The starting design is a nanobody modelled against a tRNA-binding protein from Dielma fastidiosa, which it meets with all three CDR loops and part of its framework. Every structure and binding outcome described here is computed, not measured.

Target sequence: MSCSARLFINRKAFSGVGMIVLKDAAPAASETIGEVCAIYDLKHEIIGYNLISPYFENLNDGYQPWNDETLAFVNEKLIKAGFAAIEIDPTPRLVVGYVKTCETHPDSDHLHVCQVDVGQECVQIVCGAANIAANQKVVAALPGAVLPDGRLIEASALRGVDSAGMLCSEWELRLIDEPKRGILILDDQAEIGSPFFGR

Starting binder: EVQLVESGGGLVQPGGSLRLSCAASGRYFEFYNIGWFRQAPGQEREFVALIHSDDDGTDYSDSAKGRFTISRDNAKNTVYLQMNSLKPEDTGVYFCAAARPDNIVMLYWGQGTQVTVSS

Here is the predicted structure of the unmutated complex.
Amino acid sequence: MSCSARLFINRKAFSGVGMIVLKDAAPAASETIGEVCAIYDLKHEIIGYNLISPYFENLNDGYQPWNDETLAFVNEKLIKAGFAAIEIDPTPRLVVGYVKTCETHPDSDHLHVCQVDVGQECVQIVCGAANIAANQKVVAALPGAVLPDGRLIEASALRGVDSAGMLCSEWELRLIDEPKRGILILDDQAEIGSPFFGR
Amino acid sequence: EVQLVESGGGLVQPGGSLRLSCAASGRYFEFYNIGWFRQAPGQEREFVALIHSDDDGTDYSDSAKGRFTISRDNAKNTVYLQMNSLKPEDTGVYFCAAARPDNIVMLYWGQGTQVTVSS
């Protein structure tokens, strides 16, 4: 099962705290065991943790992508406090895609239903960009992808049409500092299905 | 980068009207597509209406078309949902949500406002 756990740092608000989000749900209760504060929803399921350690003082504010060191550190603290380790699916979810077909949505003149080759499979993605067309290489954020600002991409449906992610703009990928309409179109050197790391 | 706060929910009799507001804070509001969604107890969240940022074009669910109107006031950073001819089936928590430019995948969600249609 894929794990969508995300680590955030906010040193302005909390010195030496790693905030781990497992599920975007309203907190209802918490339990502190040593350096670990587990956060629960109304159904008594863990939805996140606040971990207290000087370790987090050396990380940048905002979303912190996992690496082996950080994951190992966090899991050591969780296991010691009696909580389950976090498992991260290494499968790339932000990948180069190829738009095979691009059809206007039957119920919207703003939306296109696209079949996108992402290497090992073809997925359906709904896109509202004016520059979308077939035969383009694009950046696909598949379900489970985490954008540079920490936003988790999930599968969705709109107007009865499923979308297995989104096609990304330069702004969404933080390749530019200000909004710009349109999705990023990659050159023909981009390899379909390969991970997209940005710059 | 955008925060959304819904208001205007409440209790109304069948056939009545409510106007929901979605106040946005943060930069670049005018670039976001804004939608309204609702969730009844025990059911999945469902699409109600969407207003596109590029031309203020609108999309509605079949159940909302003809009864609900979504509108946008960029000067106030606010999106409205005017709901008329309300039915008990419209009962639920109404959420506003924002998608970044040229996308319909909602990345930012408000906390919701309760709408109850009951005789």

Numbering is sequential along each chain and follows no antibody scheme. Aromatic residues of CDR1 rest on target Trp171, Pro179 and Arg181, while CDR2 hydrogen-bonds to target Ser108, His110 and Arg181. CDR3 lies across target Gly128, Ala129 and a nonpolar patch of Leu111, Val126, Leu158 and Met166. Each mutant is made from and compared with the reference, the best design so far.

The first mutant combines D54E, R100V and M106N. Asp54 touches target Arg181, Arg100 forms a salt bridge with target Asp149, and Met106 has no consistent partner. Predicted affinity falls. The mutant cannot be placed reliably, so loss of the salt bridge is only a possible cause.

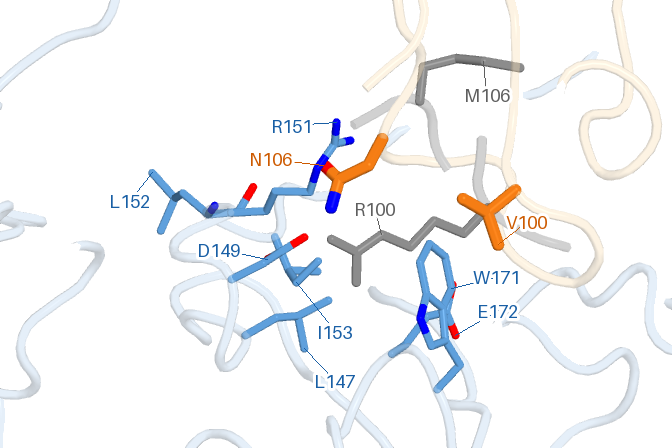
R100V and M106N are shown near target Asp149 and Ile153, with old side chains gray, new ones orange and target residues blue. Only one of the repeated predictions is pictured each time, with dashes for its possible hydrogen bonds; the discussion ignores those that don't recur across predictions.

Y28F, H52F and D102Y alter one position in each loop. Tyr28 lies on target Trp171 and Pro179, His52 on target His110, and Asp102 against target Gly128, Ala129 and Gly182. The mutant is predicted to bind better and becomes the reference. Tyr102 keeps the hydrogen bonds to the target backbone and reaches Arg181 and Ile183, while Phe52 adds target Leu111 and Phe28 target Glu178. Fuller aromatic packing probably helps, although no replacement is tested alone.

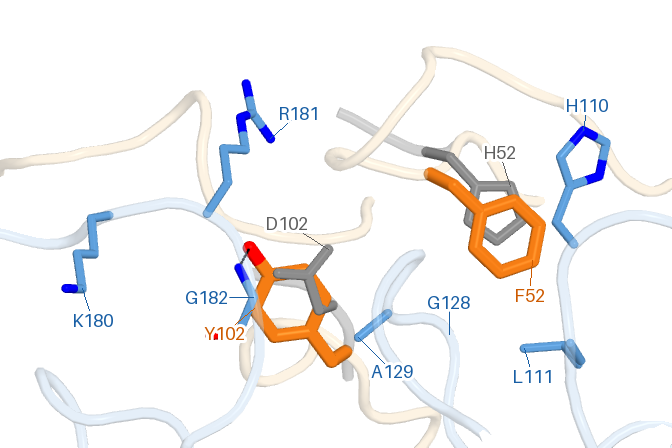
D102Y and H52F appear with target His110, Leu111, Gly128 and Arg181.

F28V, F31Y and G57D change two rings lying around target Pro179 and a glycine that grazes target His110. Predicted affinity falls sharply. Val28 and Tyr31 retain only Pro179, and Asp57 rests on His110. Lost CDR1 packing on target Trp171 and Arg181 is a likely cost.

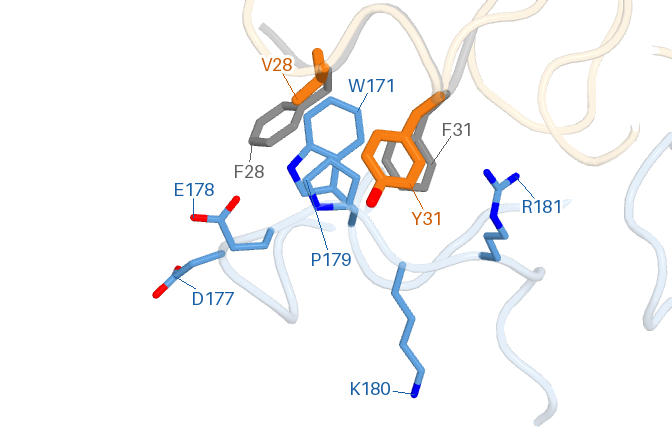
F31Y and F28V are drawn beside target Trp171, Pro179 and Arg181.

I104V and V105A shorten Ile104, which sits on target Leu111, Val126 and Leu158, and Val105, which touches target Ser156. Predicted affinity rises, and both replacements are carried forward. Val104 keeps the same partners, while Ala105 draws back from Ser156. Smaller side chains may let the loop settle more easily, but the contacts show no clear gain.

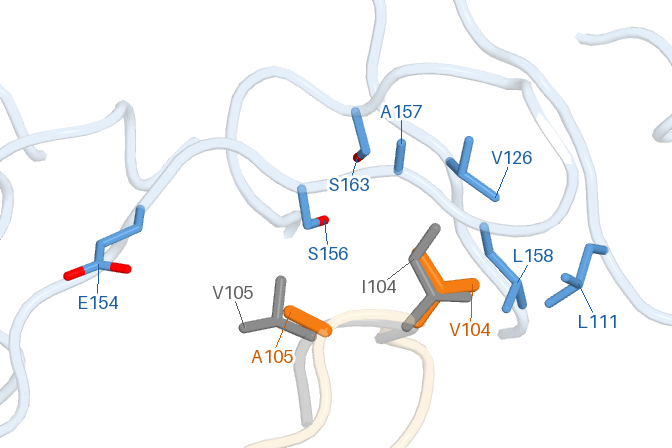
I104V and V105A are shown with target Val126, Ser156 and Leu158.

The next mutant carries D54E, P101F and M106N. Asp54 lies against target Arg181, Pro101 brushes target Glu172, and Met106 lacks a regular contact. It is predicted to bind worse. Glu54 adds target Ala130, Phe101 only skims target Lys180, and Asn106 meets target Ile153 and the Glu154 backbone. Arg100 leaves target Met166 and Leu107 leaves target Arg151, suggesting that CDR3 is disturbed.

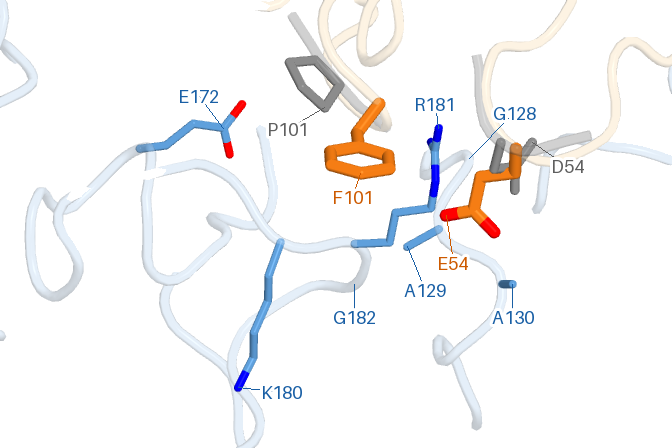
D54E and P101F appear near target Ala130, Glu172 and Arg181.

D59V, Y102W and L107K replace Asp59, hydrogen-bonded to target Ser108, Tyr102, lodged between target Gly128 and Gly182, and Leu107, resting on target Arg151. Predicted affinity falls steeply. No dependable binding geometry emerges. Tryptophan may be too large, valine cannot supply the side-chain hydrogen bond, and lysine could repel Arg151.

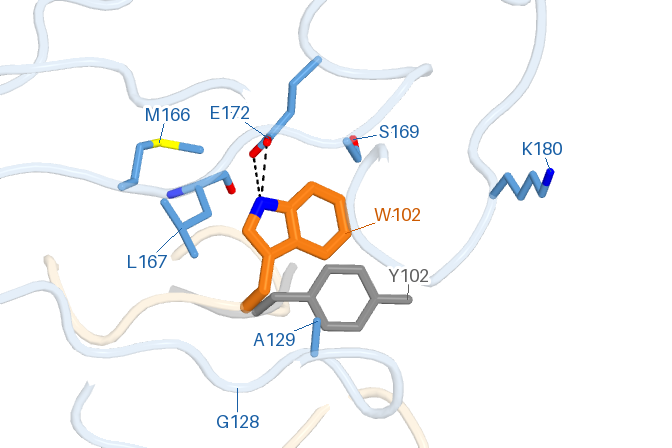
Y102W is drawn among target Gly128, Ala129, Ser169 and Glu172.

D55Y, T58Q and Y108R affect Asp55, which hydrogen-bonds to target His110, Thr58, which just reaches it, and Tyr108, which lies on target Arg151. This combination is predicted to bind worse. Tyr55 gains target Ala130 but loses the hydrogen bond to His110, and Gln58 stays marginal. Arg108 trades packing for a like charge beside Arg151, a plausible penalty.

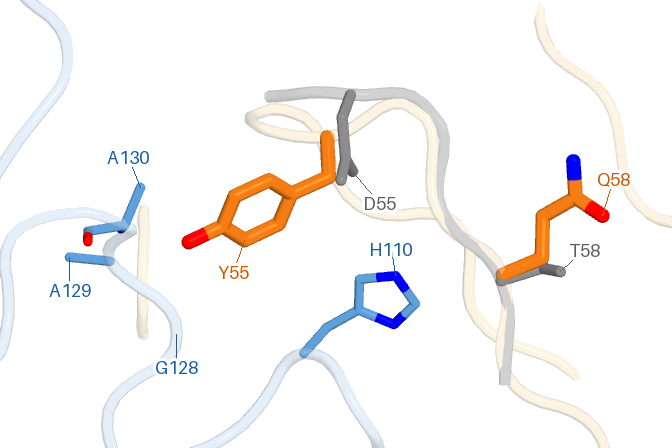
D55Y and T58Q are shown near target His110 and Ala130.

In the mutant with Y32T, Y102M and L107R, the original residues respectively graze target Trp171, bond to the backbone of target Gly128 and Gly182, and touch target Arg151. Predicted affinity falls by a large margin. The binder shifts, Met102 moves to target Pro179, Lys180 and Arg181, and neither Thr32 nor Arg107 holds a contact. Losing the tyrosine may remove an anchor.

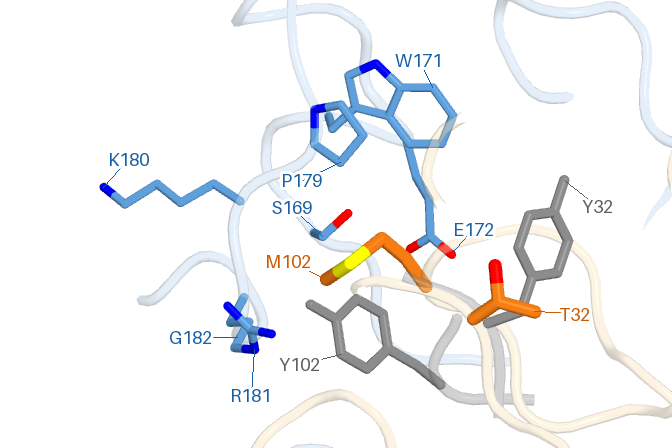
Y102M and Y32T appear near target Trp171 and Pro179, with the old binder laid onto the new pose.

A105I alone enlarges a residue that scarcely meets target Ser156. Predicted affinity falls. Ile105 packs against target Ser156 and Gly165, but Leu107 loses target Arg151, and Arg100 comes near the like-charged target Arg174. Bulk here appears to displace other parts of CDR3.

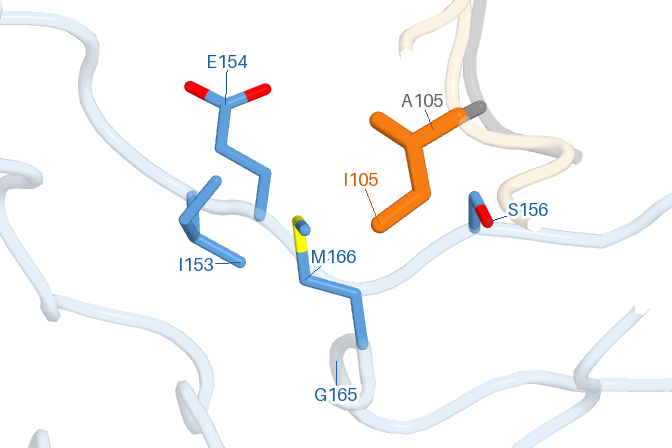
A105I is drawn beside target Ser156 and Gly165.

F28V, S53W and N103M replace Phe28, on target Trp171, Glu178 and Pro179, Ser53, whose backbone bonds to target Arg181, and Asn103, on target Met166. The mutant is predicted to bind far worse. Val28 loses steady contact, Trp53 touches Arg181 without the hydrogen bond, and Met103 adds target Ile153. The losses probably outweigh that addition.

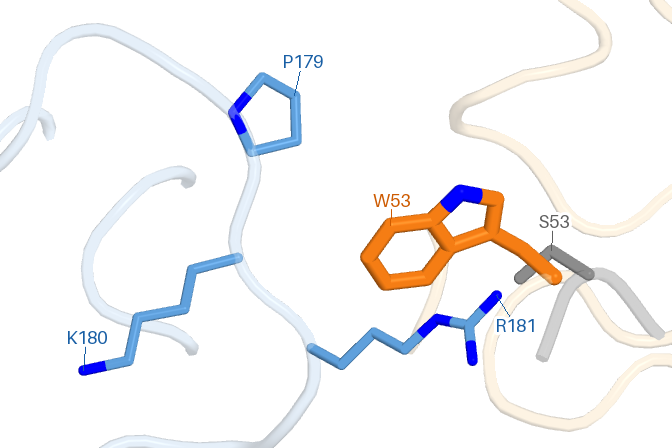
S53W is shown with target Pro179, Lys180 and Arg181.

Y102A, N103H and V104L alter consecutive residues that span target Gly128, Gly182, Met166 and Val126. A large fall in predicted affinity follows. His103 and Leu104 keep their predecessors' partners, whereas Ala102 touches only target Ala129. Removal of the ring and of the hydrogen bonds at 102 is the likeliest cause.

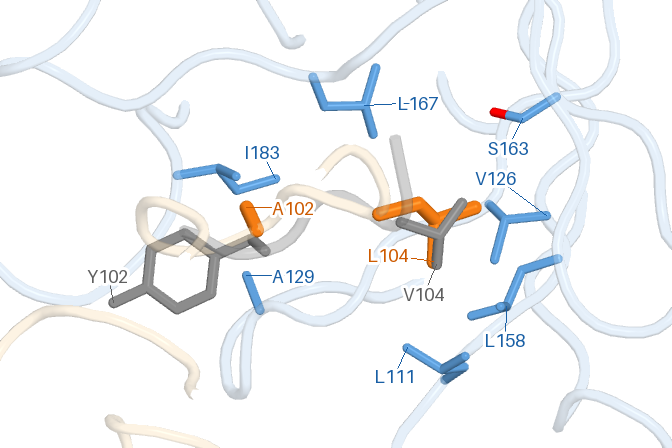
Y102A and V104L appear with target Val126, Ala129, Leu158 and Ile183.

F31Y, D54R and Y102L change residues that all touch target Arg181, with Tyr102 also bonded to target Gly128 and Gly182. The result is predicted to bind much worse. Tyr31 preserves its contacts, and Arg54 leaves Arg181 for target Gly128 and Ala130. Leu102 occupies much of the tyrosine's site but lacks the bond to Gly182. That loss and the positive charge introduced near Arg181 may both contribute.

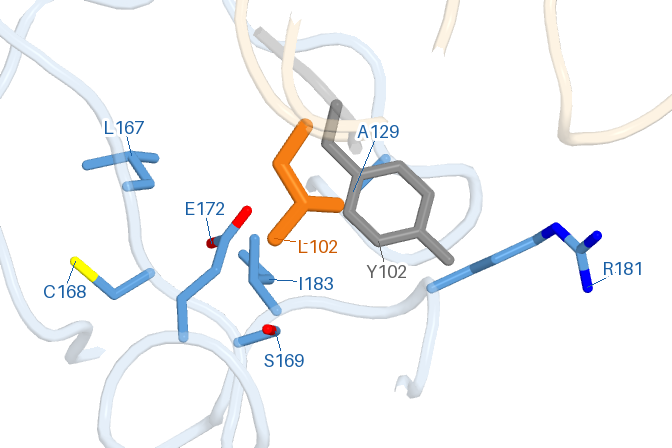
Y102L is drawn among target Ala129, Ser169, Arg181 and Ile183.

M106N and L107F replace the unengaged Met106 and its neighbour Leu107, which rests on target Arg151. Predicted affinity falls. Asn106 bonds to the backbone of target Glu154, but Phe107 finds no lasting partner, so lost packing may be part of the cost.

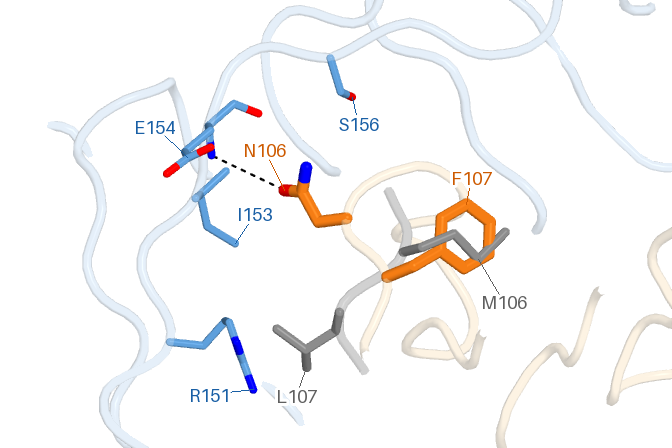
M106N and L107F are shown beside target Arg151 and Glu154.

S53Q, D54E and N103D lengthen two residues at target Arg181 and add a charge to the one on target Met166. Predicted affinity rises, making this mutant the reference. Gln53 bonds to Arg181 through both side chain and backbone, Glu54 reaches the backbone of target Ala130, and Asp103 stays on Met166. Tyr102 gains target Ser169 but loses its bond to Gly128. Longer polar reach from CDR2 may help, although D54E also occurs in two rejected mutants and cannot be credited alone.

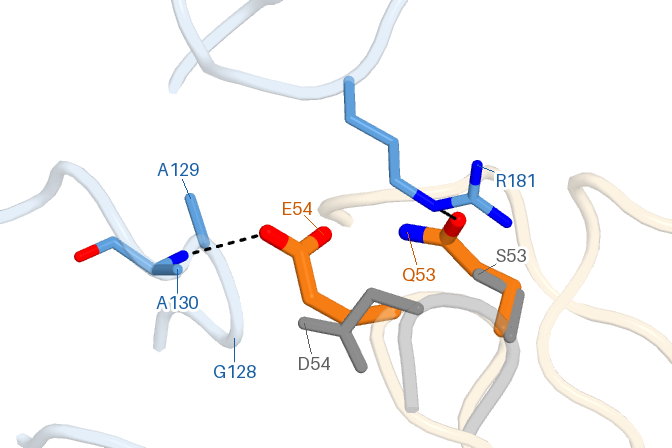
D54E and S53Q appear with target Ala130 and Arg181.

A99S adds a hydroxyl at the base of CDR3, where Ala99 has no consistent target contact. The mutant is predicted to bind better, and the replacement is kept. Ser99 also stays off the target, but Arg100 gains a hydrogen bond to the backbone of target Arg151, and Tyr102 meets target Glu172. The effect is presumably indirect, through the shape of the loop.

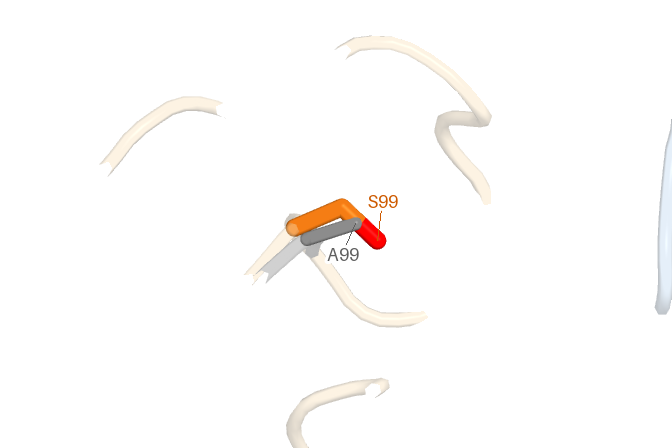
A99S is shown with no target residue close enough to draw.

M106N is now made alone, with Met106 still lacking a stable partner. Predicted affinity falls. Asn106 only brushes target Arg151, Glu154 and Ser156. Arg100 loses target Leu147 and its bond to the Arg151 backbone, and sits near that residue's positive charge. Methionine may support the loop's conformation, which fits the lower predicted affinity of every mutant containing M106N.

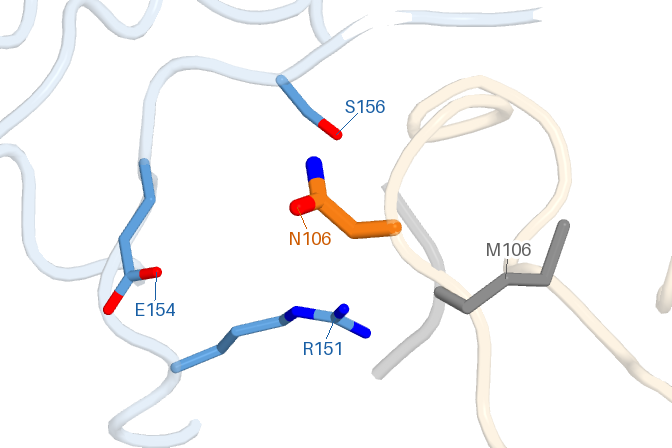
M106N is drawn near target Arg151, Glu154 and Ser156.

L50I, G57N and A105L change residues in light contact with target Leu158, His110 and Ser156, respectively. This mutant is predicted to bind worse. Ile50 loses contact, Asn57 bonds to His110 while Asp55 ceases to, and Leu105 lies on target Glu154 and Ser156. The result agrees with a cost for bulk at 105, without isolating it.

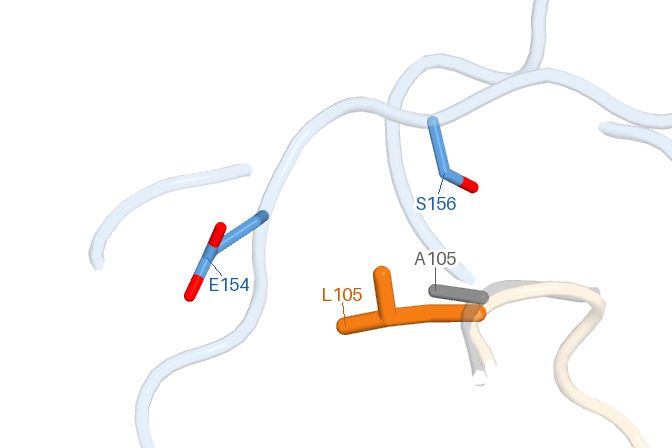
A105L appears beside target Glu154 and Ser156.

The best design is the reference established by A99S, carrying Y28F, H52F, S53Q, D54E, A99S, D102Y, N103D, I104V and V105A. It is predicted to bind far better than the start, and its interface is modelled with confidence.

Final binder: EVQLVESGGGLVQPGGSLRLSCAASGRFFEFYNIGWFRQAPGQEREFVALIFQEDDGTDYSDSAKGRFTISRDNAKNTVYLQMNSLKPEDTGVYFCAASRPYDVAMLYWGQGTQVTVSS

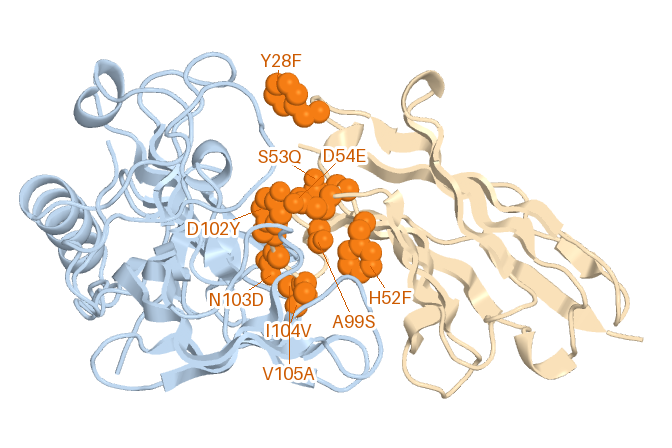
The final complex shows the target in pale blue and the binder in pale orange, with side chains that differ from the start as orange spheres.

Against this target, the predictions favor a CDR3 built around Tyr102, whose ring and polar groups suit the site between target Gly128, Ala129, Gly182 and Ile183. Around it they favor a positive Arg100 for target Asp149, a compact nonpolar Val104 for target Val126 and Leu158, and uncharged Leu107 and Tyr108 against target Arg151. Phenylalanines at binder positions 28 and 31 cover the region around target Pro179, and another at 52 covers target His110 and Leu111. Polar Gln53, Glu54, Asp55 and Asp59 supply hydrogen bonds to target Arg181, Ala130, His110 and Ser108, respectively.

Single replacements show that positions with little target contact also matter: the predictions prefer serine to alanine at 99, alanine to isoleucine at 105, and methionine to asparagine at 106. Less directly, the combined mutants argue against shrinking Phe28, replacing Tyr102, or placing positive charge beside target Arg151 or Arg181.